# Designing a minibinder against a secreted Kribbella protein

The binder covers a surface of strands and neighbouring loops on its target, a secreted protein from Kribbella (the sequence may be just one domain). This surface mixes aromatic and aliphatic side chains with polar and charged ones.

Target: MRSSRIAAALLAGGLVLTATTAPMTATAVPPKKCAVPVATWKFDHDQTGGWWAVTVDMTCNWKYTKEYILSVYNRRTHKSYYFDADPTTDSSYHRVITIPSTPPSARESACVDASATIYGPDTDPLDSQRLRDCFPLSSPA

Starting binder, 65 residues: MSDDKNYTPEEQNKISAITVKIFVKRLIEDDPEKQKIFEEASKEIKKSKKYFKDFKEFVKKLLNM

The two are predicted to dock like this:
Amino acid sequence: MRSSRIAAALLAGGLVLTATTAPMTATAVPPKKCAVPVATWKFDHDQTGGWWAVTVDMTCNWKYTKEYILSVYNRRTHKSYYFDADPTTDSSYHRVITIPSTPPSARESACVDASATIYGPDTDPLDSQRLRDCFPLSSPA
Amino acid sequence: MSDDKNYTPEEQNKISAITVKIFVKRLIEDDPEKQKIFEEASKEIKKSKKYFKDFKEFVKKLLNM
């Protein structure tokens, strides 16, 4: 009932080493101008309660206008904690977003959805890098 | 030309509207009511002289509904 999958997989492995061992495509693709956005989150607290500090960094090696977009939202409800769209010539973008933590029983999560886009002379997008990453809002034990 | 400043405010607003529209459509893809509101309001806001400022404010309100 489950065994037919194993035999077929093993027999197919012999062709995996053919001319494909040359990853020539790695040198044929120009370097991207923007890095993939980076998001991290750190729990913090004081006498009034706990929160998540979400740090977002985006960079583009591009001399013309870029746009950085950042959305932080509740995964279940889609409630927006933060939204920003920043057309700029700056090569970097940095934000720290504060979100209240929730009790473990609430099982809430937040998502960070960020993009960095560069444009050509006629407003055509030339490169776009995007991150969507989610984390639990519950206080760590 | 200056590498520090390459677009007019009008050009920056056009770029921003295109990029934000693509980004927002993904954010609301599972919410048909917001999709309908977004499409209808985008047509009306497009006629505004302050289109891109009004568009950003509209997006913030939409995402908080």

The binder meets the target through an N-terminal loop and helices 1 and 3. All structures and outcomes here are model outputs, and none is measured. Each trial makes swaps in the parent, the best design so far, and is compared with it. Swapped residues belong to the binder, and the residues they touch belong to the target.

## Trial 1: D4L and S16Y

Loop residue D4 has no steady contact, while S16 in helix 1 hydrogen-bonds to target E67 and rests against P87. The pair is classed as affinity-reducing in the prediction, and no reliable pose emerges. A tyrosine may be too bulky for the serine's place, though D4L could contribute.

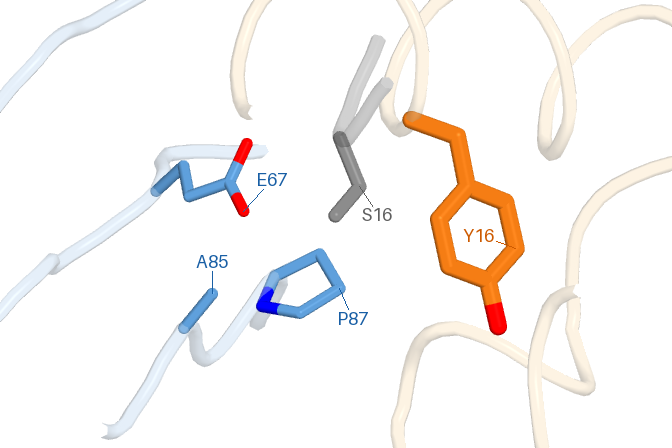
S16Y laid onto the parent's pose near E67, A85 and P87, with the old side chain gray, the new one orange and target residues blue. Dashes in these pictures mark polar contacts in a single prediction; only those that persist from model to model count as bonds in the text.

## Trial 2: Y7H and L27H

Y7 lies against target T65 and hydrogen-bonds to the G120 backbone; L27 in helix 1 touches Y73 and D113. These swaps probably leave the binder holding less tightly, according to the model, which cannot place it with confidence. Polar histidine may be a poor substitute for either residue's packing surface.

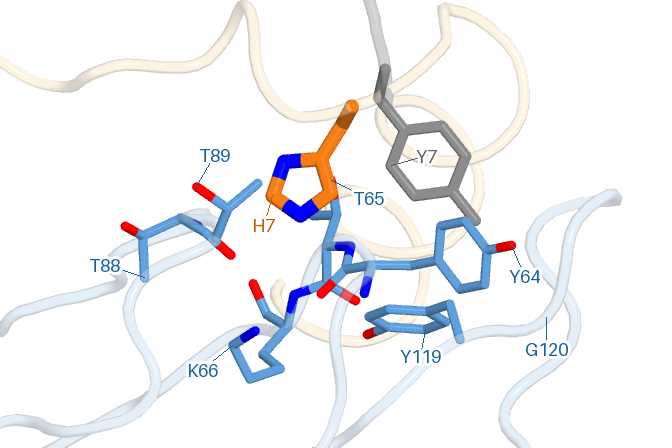
Y7H laid onto the parent's pose near target T65, Y119 and G120.

## Trial 3: S16H and K56L

S16 bonds to target E67, and K56 in helix 3 hydrogen-bonds to the A85 backbone. On evaluation, the swaps are predicted to hurt binding, with no dependable pose. Leucine cannot donate lysine's side-chain hydrogen bond, and a ring at 16 may again cause crowding.

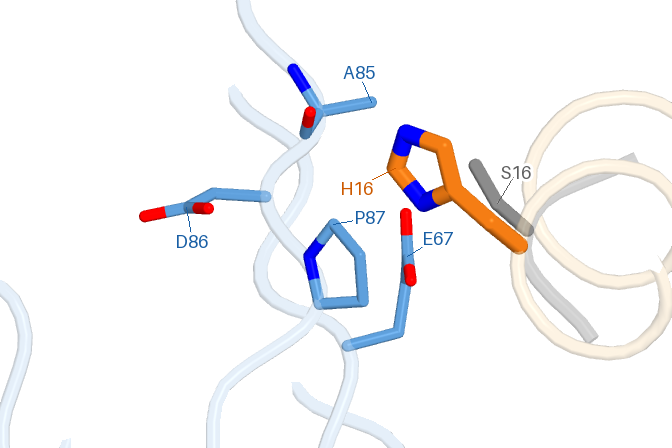
S16H beside target E67, A85 and P87.

## Trial 4: N6D and Y7L

N6 touches target Y64 and hydrogen-bonds to both the side chain and backbone of T65. Y7 contacts T65 and G120. The prediction classes this pair as affinity-enhancing, and it becomes the parent.

D6 keeps Y64 and the T65 backbone bond. L7 gives up the G120 bond but packs against T65, Y119 and T123. That broader packing may outweigh the lost hydrogen bonds, although neither swap is tested alone.

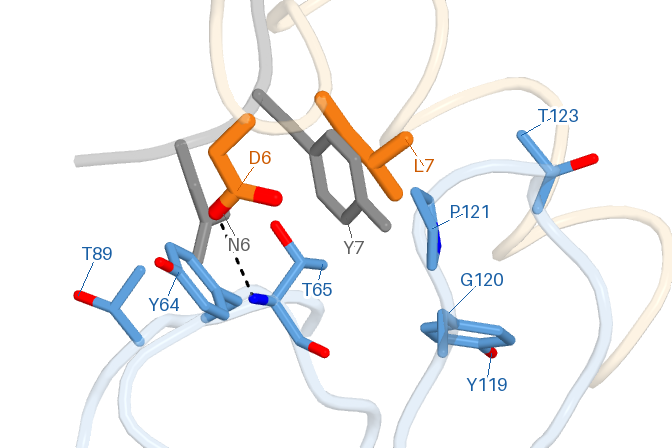
N6D and Y7L among target Y64, T65, Y119 and T123.

## Trial 5: E11Q and T19N

In helix 1, E11 has no steady contact and T19 hydrogen-bonds to target Y119. The variant is expected to bind about as tightly, so the parent stays. Q11 grazes T123, and N19 bonds to both Y119 and E67. The extra bond may only repay the cost of taking polar groups out of water.

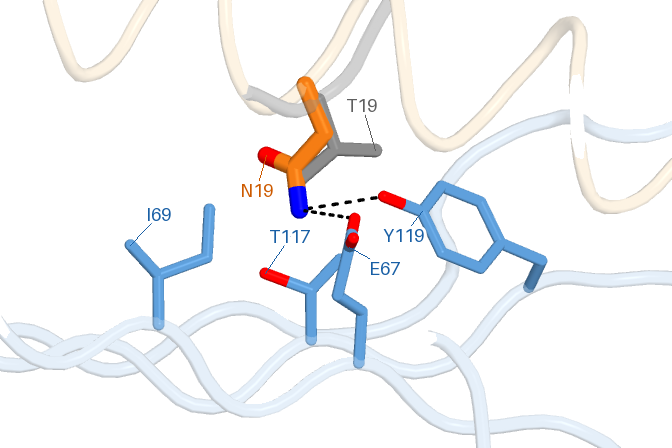
T19N near target E67, I69 and Y119.

## Trial 6: I15R and K56Y

I15 in helix 1 packs against target Y119 and T123. In this parent, K56 adds a salt bridge with D84 to its A85 bond. The swaps hurt predicted binding and yield no trustworthy pose. Placing a charge in a packing site and removing a salt bridge are both plausible causes.

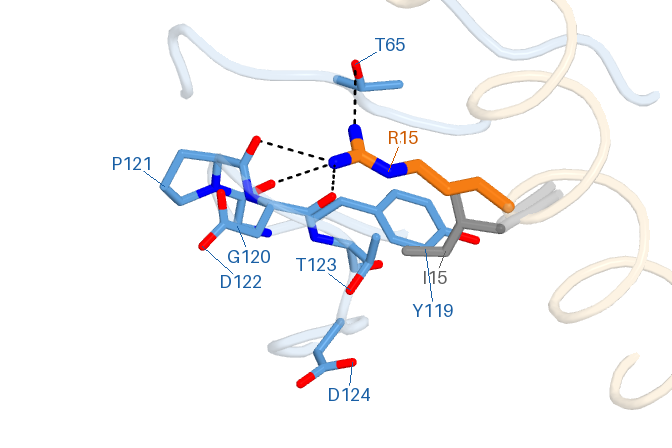
I15R near target Y119, P121 and T123.

## Trial 7: L7D and L63F

L7 sits against target T65, Y119 and T123, and L63 in helix 3 against F83. The computed classification is strongly affinity-reducing, with no settled pose. Aspartate likely suits leucine's partly sheltered spot poorly, and phenylalanine may crowd F83.

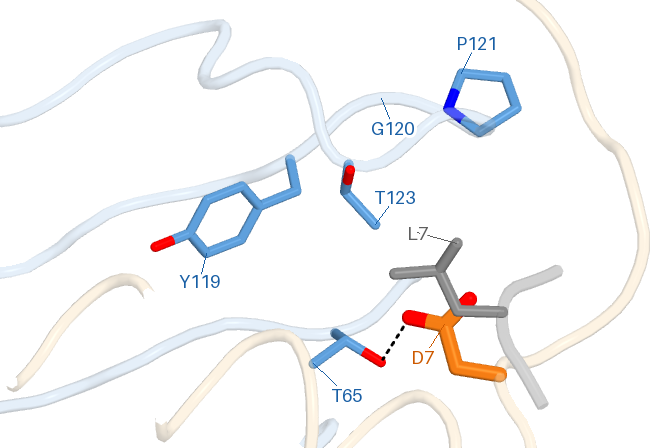
L7D near target T65, Y119 and T123.

## Trial 8: F23N and R26M

F23 in helix 1 spreads across target I69, S71, F83, D113, A114 and S115. R26 lies against R130 despite their like charges. The variant is expected to bind far less tightly, and its placement is uncertain. Any relief from repulsion is probably outweighed by losing the broad aromatic contact.

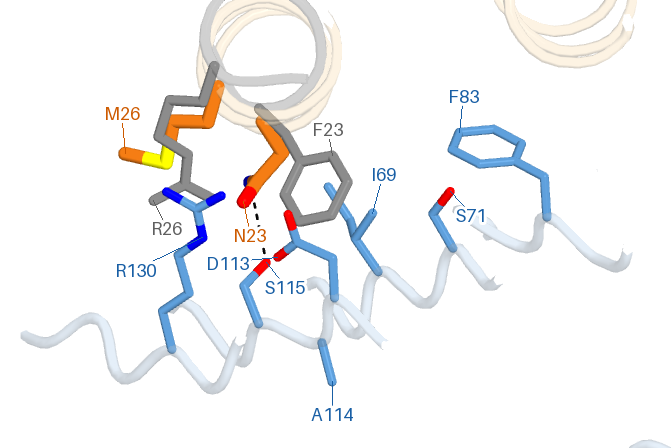
F23N and R26M near target I69, F83, D113 and R130.

## Trial 9: D6G and K60S

D6 touches target Y64 and bonds to the T65 backbone, whereas K60 in helix 3 only brushes F83. Evaluation predicts that the pair hurts binding, and gives no reliable pose. Glycine removes a side chain and may loosen the loop, making it the likelier cause.

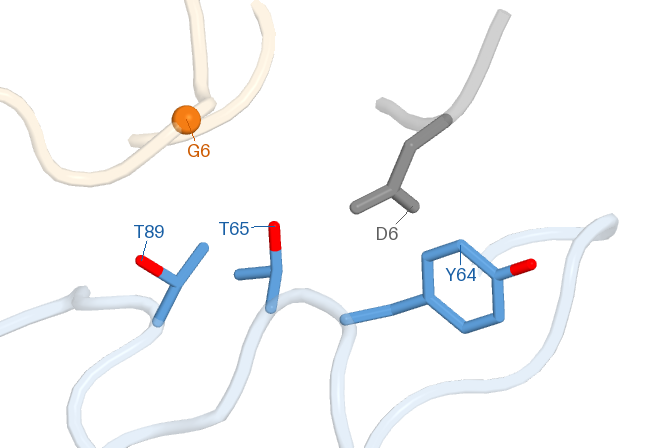
D6G laid onto the parent's pose beside target Y64, T65 and T89.

## Trial 10: K56Y and N64S

Binder K56 engages target D84 and A85. Binder N64, in helix 3, touches S80 and bonds to its backbone. The pair is classed as sharply reducing predicted affinity, and the model finds no convincing pose. Tyrosine cannot form the salt bridge and serine may be too short to reach S80, so helix 3 could lose both attachments.

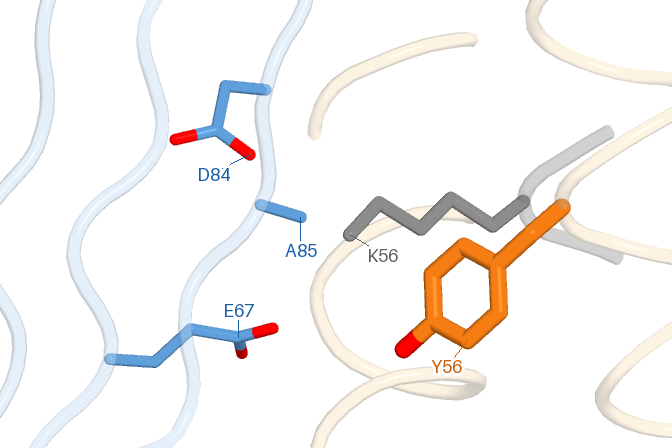
K56Y near target E67, D84 and A85.

## Trial 11: D6T and F23L

D6 holds target Y64 and T65, and F23 covers the strands around I69 and F83. The model expects a far weaker hold and offers no dependable pose. Leucine is hydrophobic but lacks a flat ring, so shape may matter at 23. Threonine could also disturb the loop.

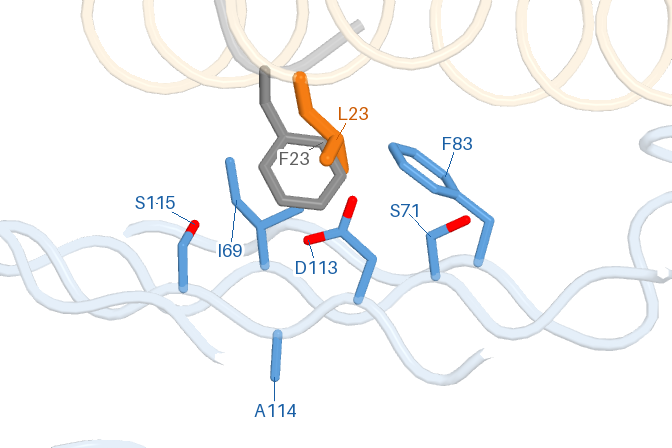
F23L among target I69, S71, F83 and S115.

## Trial 12: I22Y and F55M

Neither I22 in helix 1 nor F55 in helix 3 steadily touches the target. On evaluation, these swaps help predicted binding greatly, and the variant becomes the parent.

Y22 and M55 make no steady contact either. Elsewhere, the binder's D4 backbone gains a bond to target Y64 and its F52 packs against A85, while the L7 contact with T65 and the S16 bond to E67 disappear. These changes hardly explain so large a gain. The swaps may alter how the binder's helices settle together, and their separate effects are unknown.

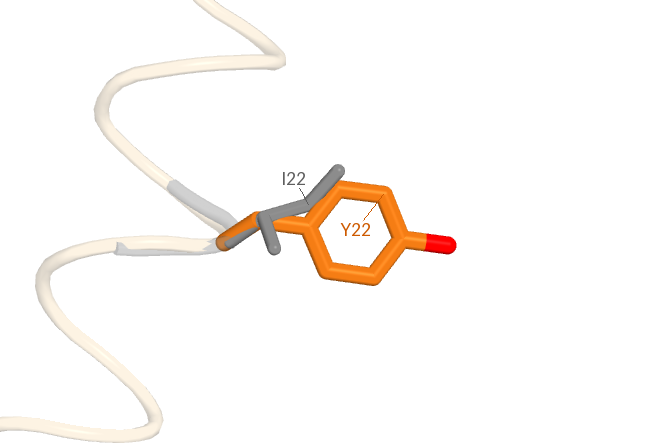
I22Y, with no target residue close enough to be drawn.

## Trial 13: L7Y and F23I

L7 now touches target T123. F23 keeps its broad patch, also touching R130 and bonding to it through the binder's backbone. The prediction is strongly affinity-reducing.

The pose shifts: I23 lands by E67, A85 and P87, while Y7 meets W62, Y64 and P121 and bonds through its backbone to Y64. Binder D6 loses its T65 bonds, and E11 loses T123. Since the starting design also has Y7, the missing ring at 23 is the likelier cause.

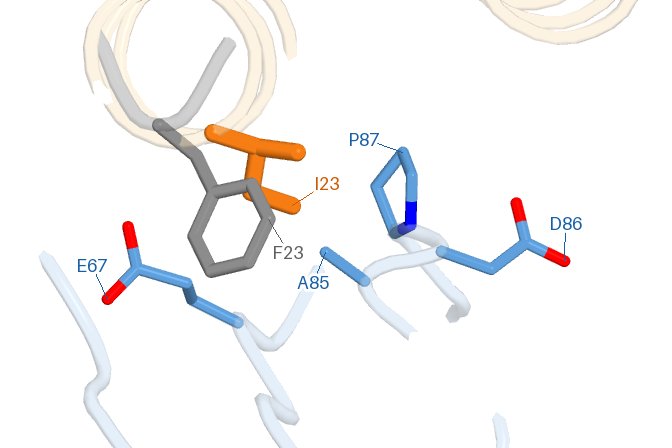
F23I near target E67, A85 and P87, with the old binder laid onto the new pose.

## Trial 14: I15A and F23M

I15 packs against target Y119 and T123, and F23 spans the patch from I69 to R130. The variant probably binds far less tightly, by the model's estimate, and has no reliable pose. Alanine offers little packing surface, and flexible methionine may not reproduce a rigid ring's fit.

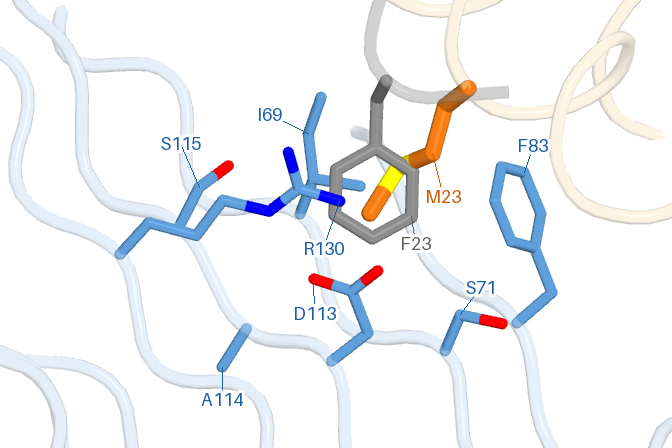
F23M among target I69, F83, D113 and R130.

## Trial 15: D3N and K5E

In the loop, D3 has no steady contact and K5 only skims target Y64. The swaps neither help nor hurt predicted binding appreciably, and the parent stays. N3 brushes P121, and E5 brushes Y64 and P121. Such glancing contacts probably explain why altered charges are tolerated here.

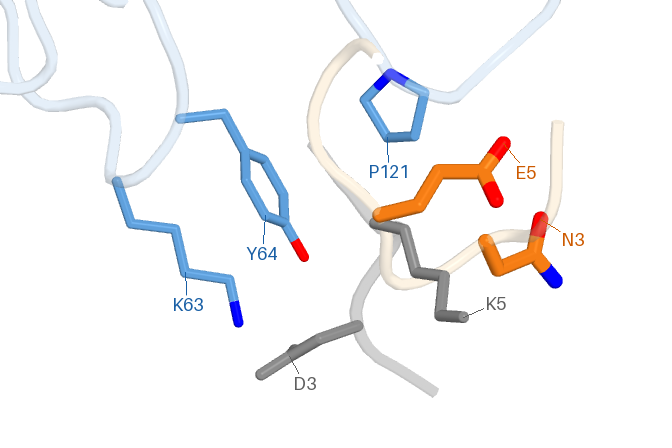
D3N and K5E near target K63, Y64 and P121.

## Trial 16: D6N and I15F

D6 now packs against target Y64 and T65, bonding to the latter's side chain and backbone. I15 touches Y119 and T123. The computed classification is affinity-reducing.

N6 keeps Y64 and the T65 side-chain bond only. F15 touches Y119 and bonds to it through the binder's backbone, but loses T123. Binder L7 and E11 also lose T123, and D4 loses Y64. The larger ring may push this end of the binder out of place, though D6N could share the blame.

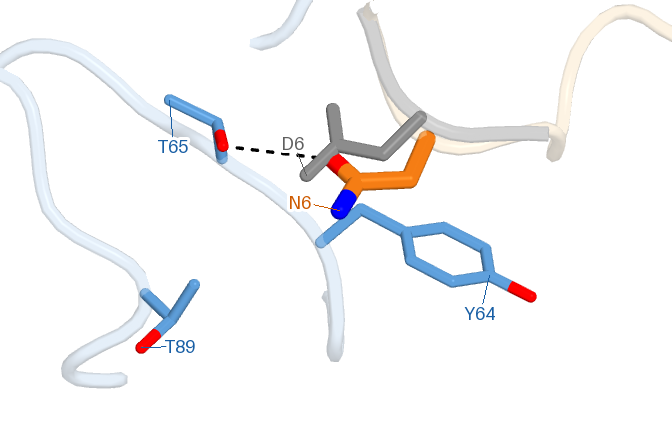
D6N beside target Y64, T65 and T89.

## Trial 17: E11Q and I15L

E11 now rests against target T123, and I15 against Y119 and T123. Binding is expected to stay about as tight, so the parent is kept. Q11 grazes P121 and T123, while L15 retains both of isoleucine's partners. A similarly sized aliphatic side chain seems sufficient at 15.

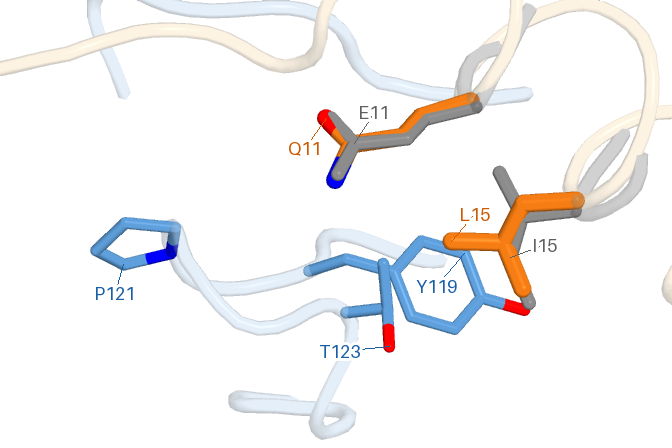
E11Q and I15L beside target Y119, P121 and T123.

## Trial 18: L27Y and N64H

L27 packs against target S71, Y73 and D113, while binder N64 now only grazes S80. Evaluation predicts serious harm to binding, with no trustworthy pose. As with histidine earlier, a polar ring may fit poorly at 27, though N64H is not ruled out.

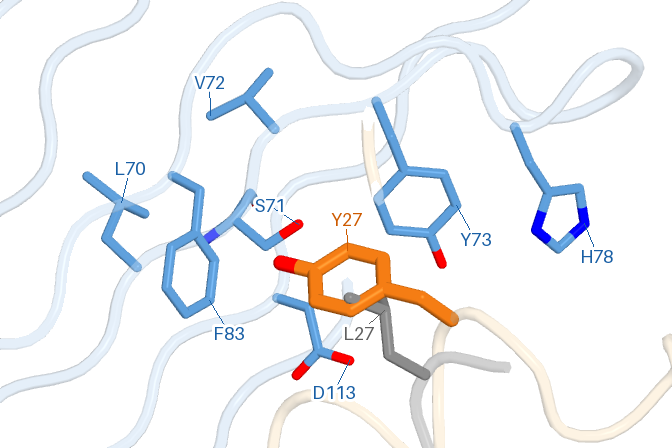
L27Y laid onto the parent's pose near target S71, Y73 and D113.

## Trial 19: E11L and Q12T

E11 touches target T123, and Q12 in helix 1 lies against T65 and hydrogen-bonds to it. The prediction classes the pair as strongly affinity-reducing and leaves the pose unresolved. Threonine may fall short of T65, and leucine may suit the interface edge less well than a polar residue.

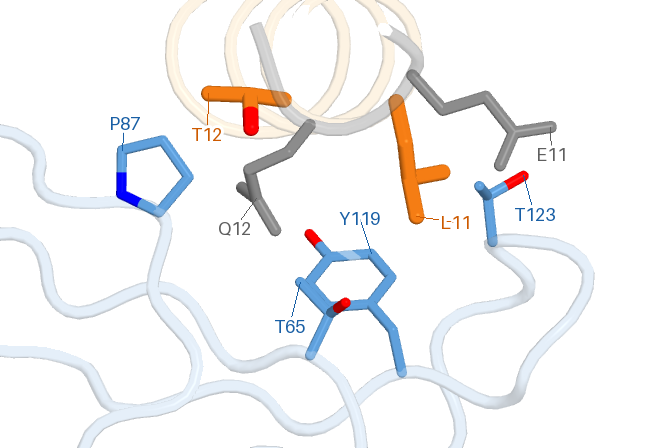
E11L and Q12T near target T65, Y119 and T123.

## What the predictions favor

The best design comes from trial 12 and carries N6D, Y7L, I22Y and F55M. Its interface is modelled with confidence, and its predicted binding is far better than the starting design's.

Final binder: MSDDKDLTPEEQNKISAITVKYFVKRLIEDDPEKQKIFEEASKEIKKSKKYFKDMKEFVKKLLNM

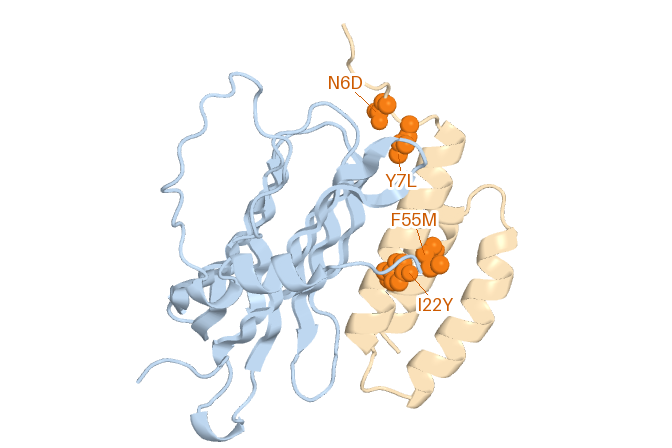
The final complex, with the target pale blue, the binder pale orange and side chains that differ from the start as orange spheres.

Because swaps come in pairs, preferences at single positions are inferences. The predictions favor phenylalanine at binder position 23, lying across the target's strands around I69, F83 and S115. Every variant replacing it is predicted to bind far worse. Nearby, they favor leucine at 27 against target Y73, and the model has binder V24, V59 and L63 covering target F83.

Toward the binder's N-terminus, the favored arrangement has D6 and Q12 bonding to target T65, leucine at 7, and isoleucine or leucine at 15 against target Y119 and T123. Position 16 appears to need a small side chain, and threonine or asparagine at 19 can bond to target Y119. In helix 3, lysine is favored at 56, where it reaches target D84 and A85. Y22 and M55 are worth keeping together, although neither makes steady contact.

The predictions argue against rings at 16 and 27, charges at 7 and 15, a much larger or smaller side chain at 15, and losing either the lysine at 56 or the phenylalanine at 23.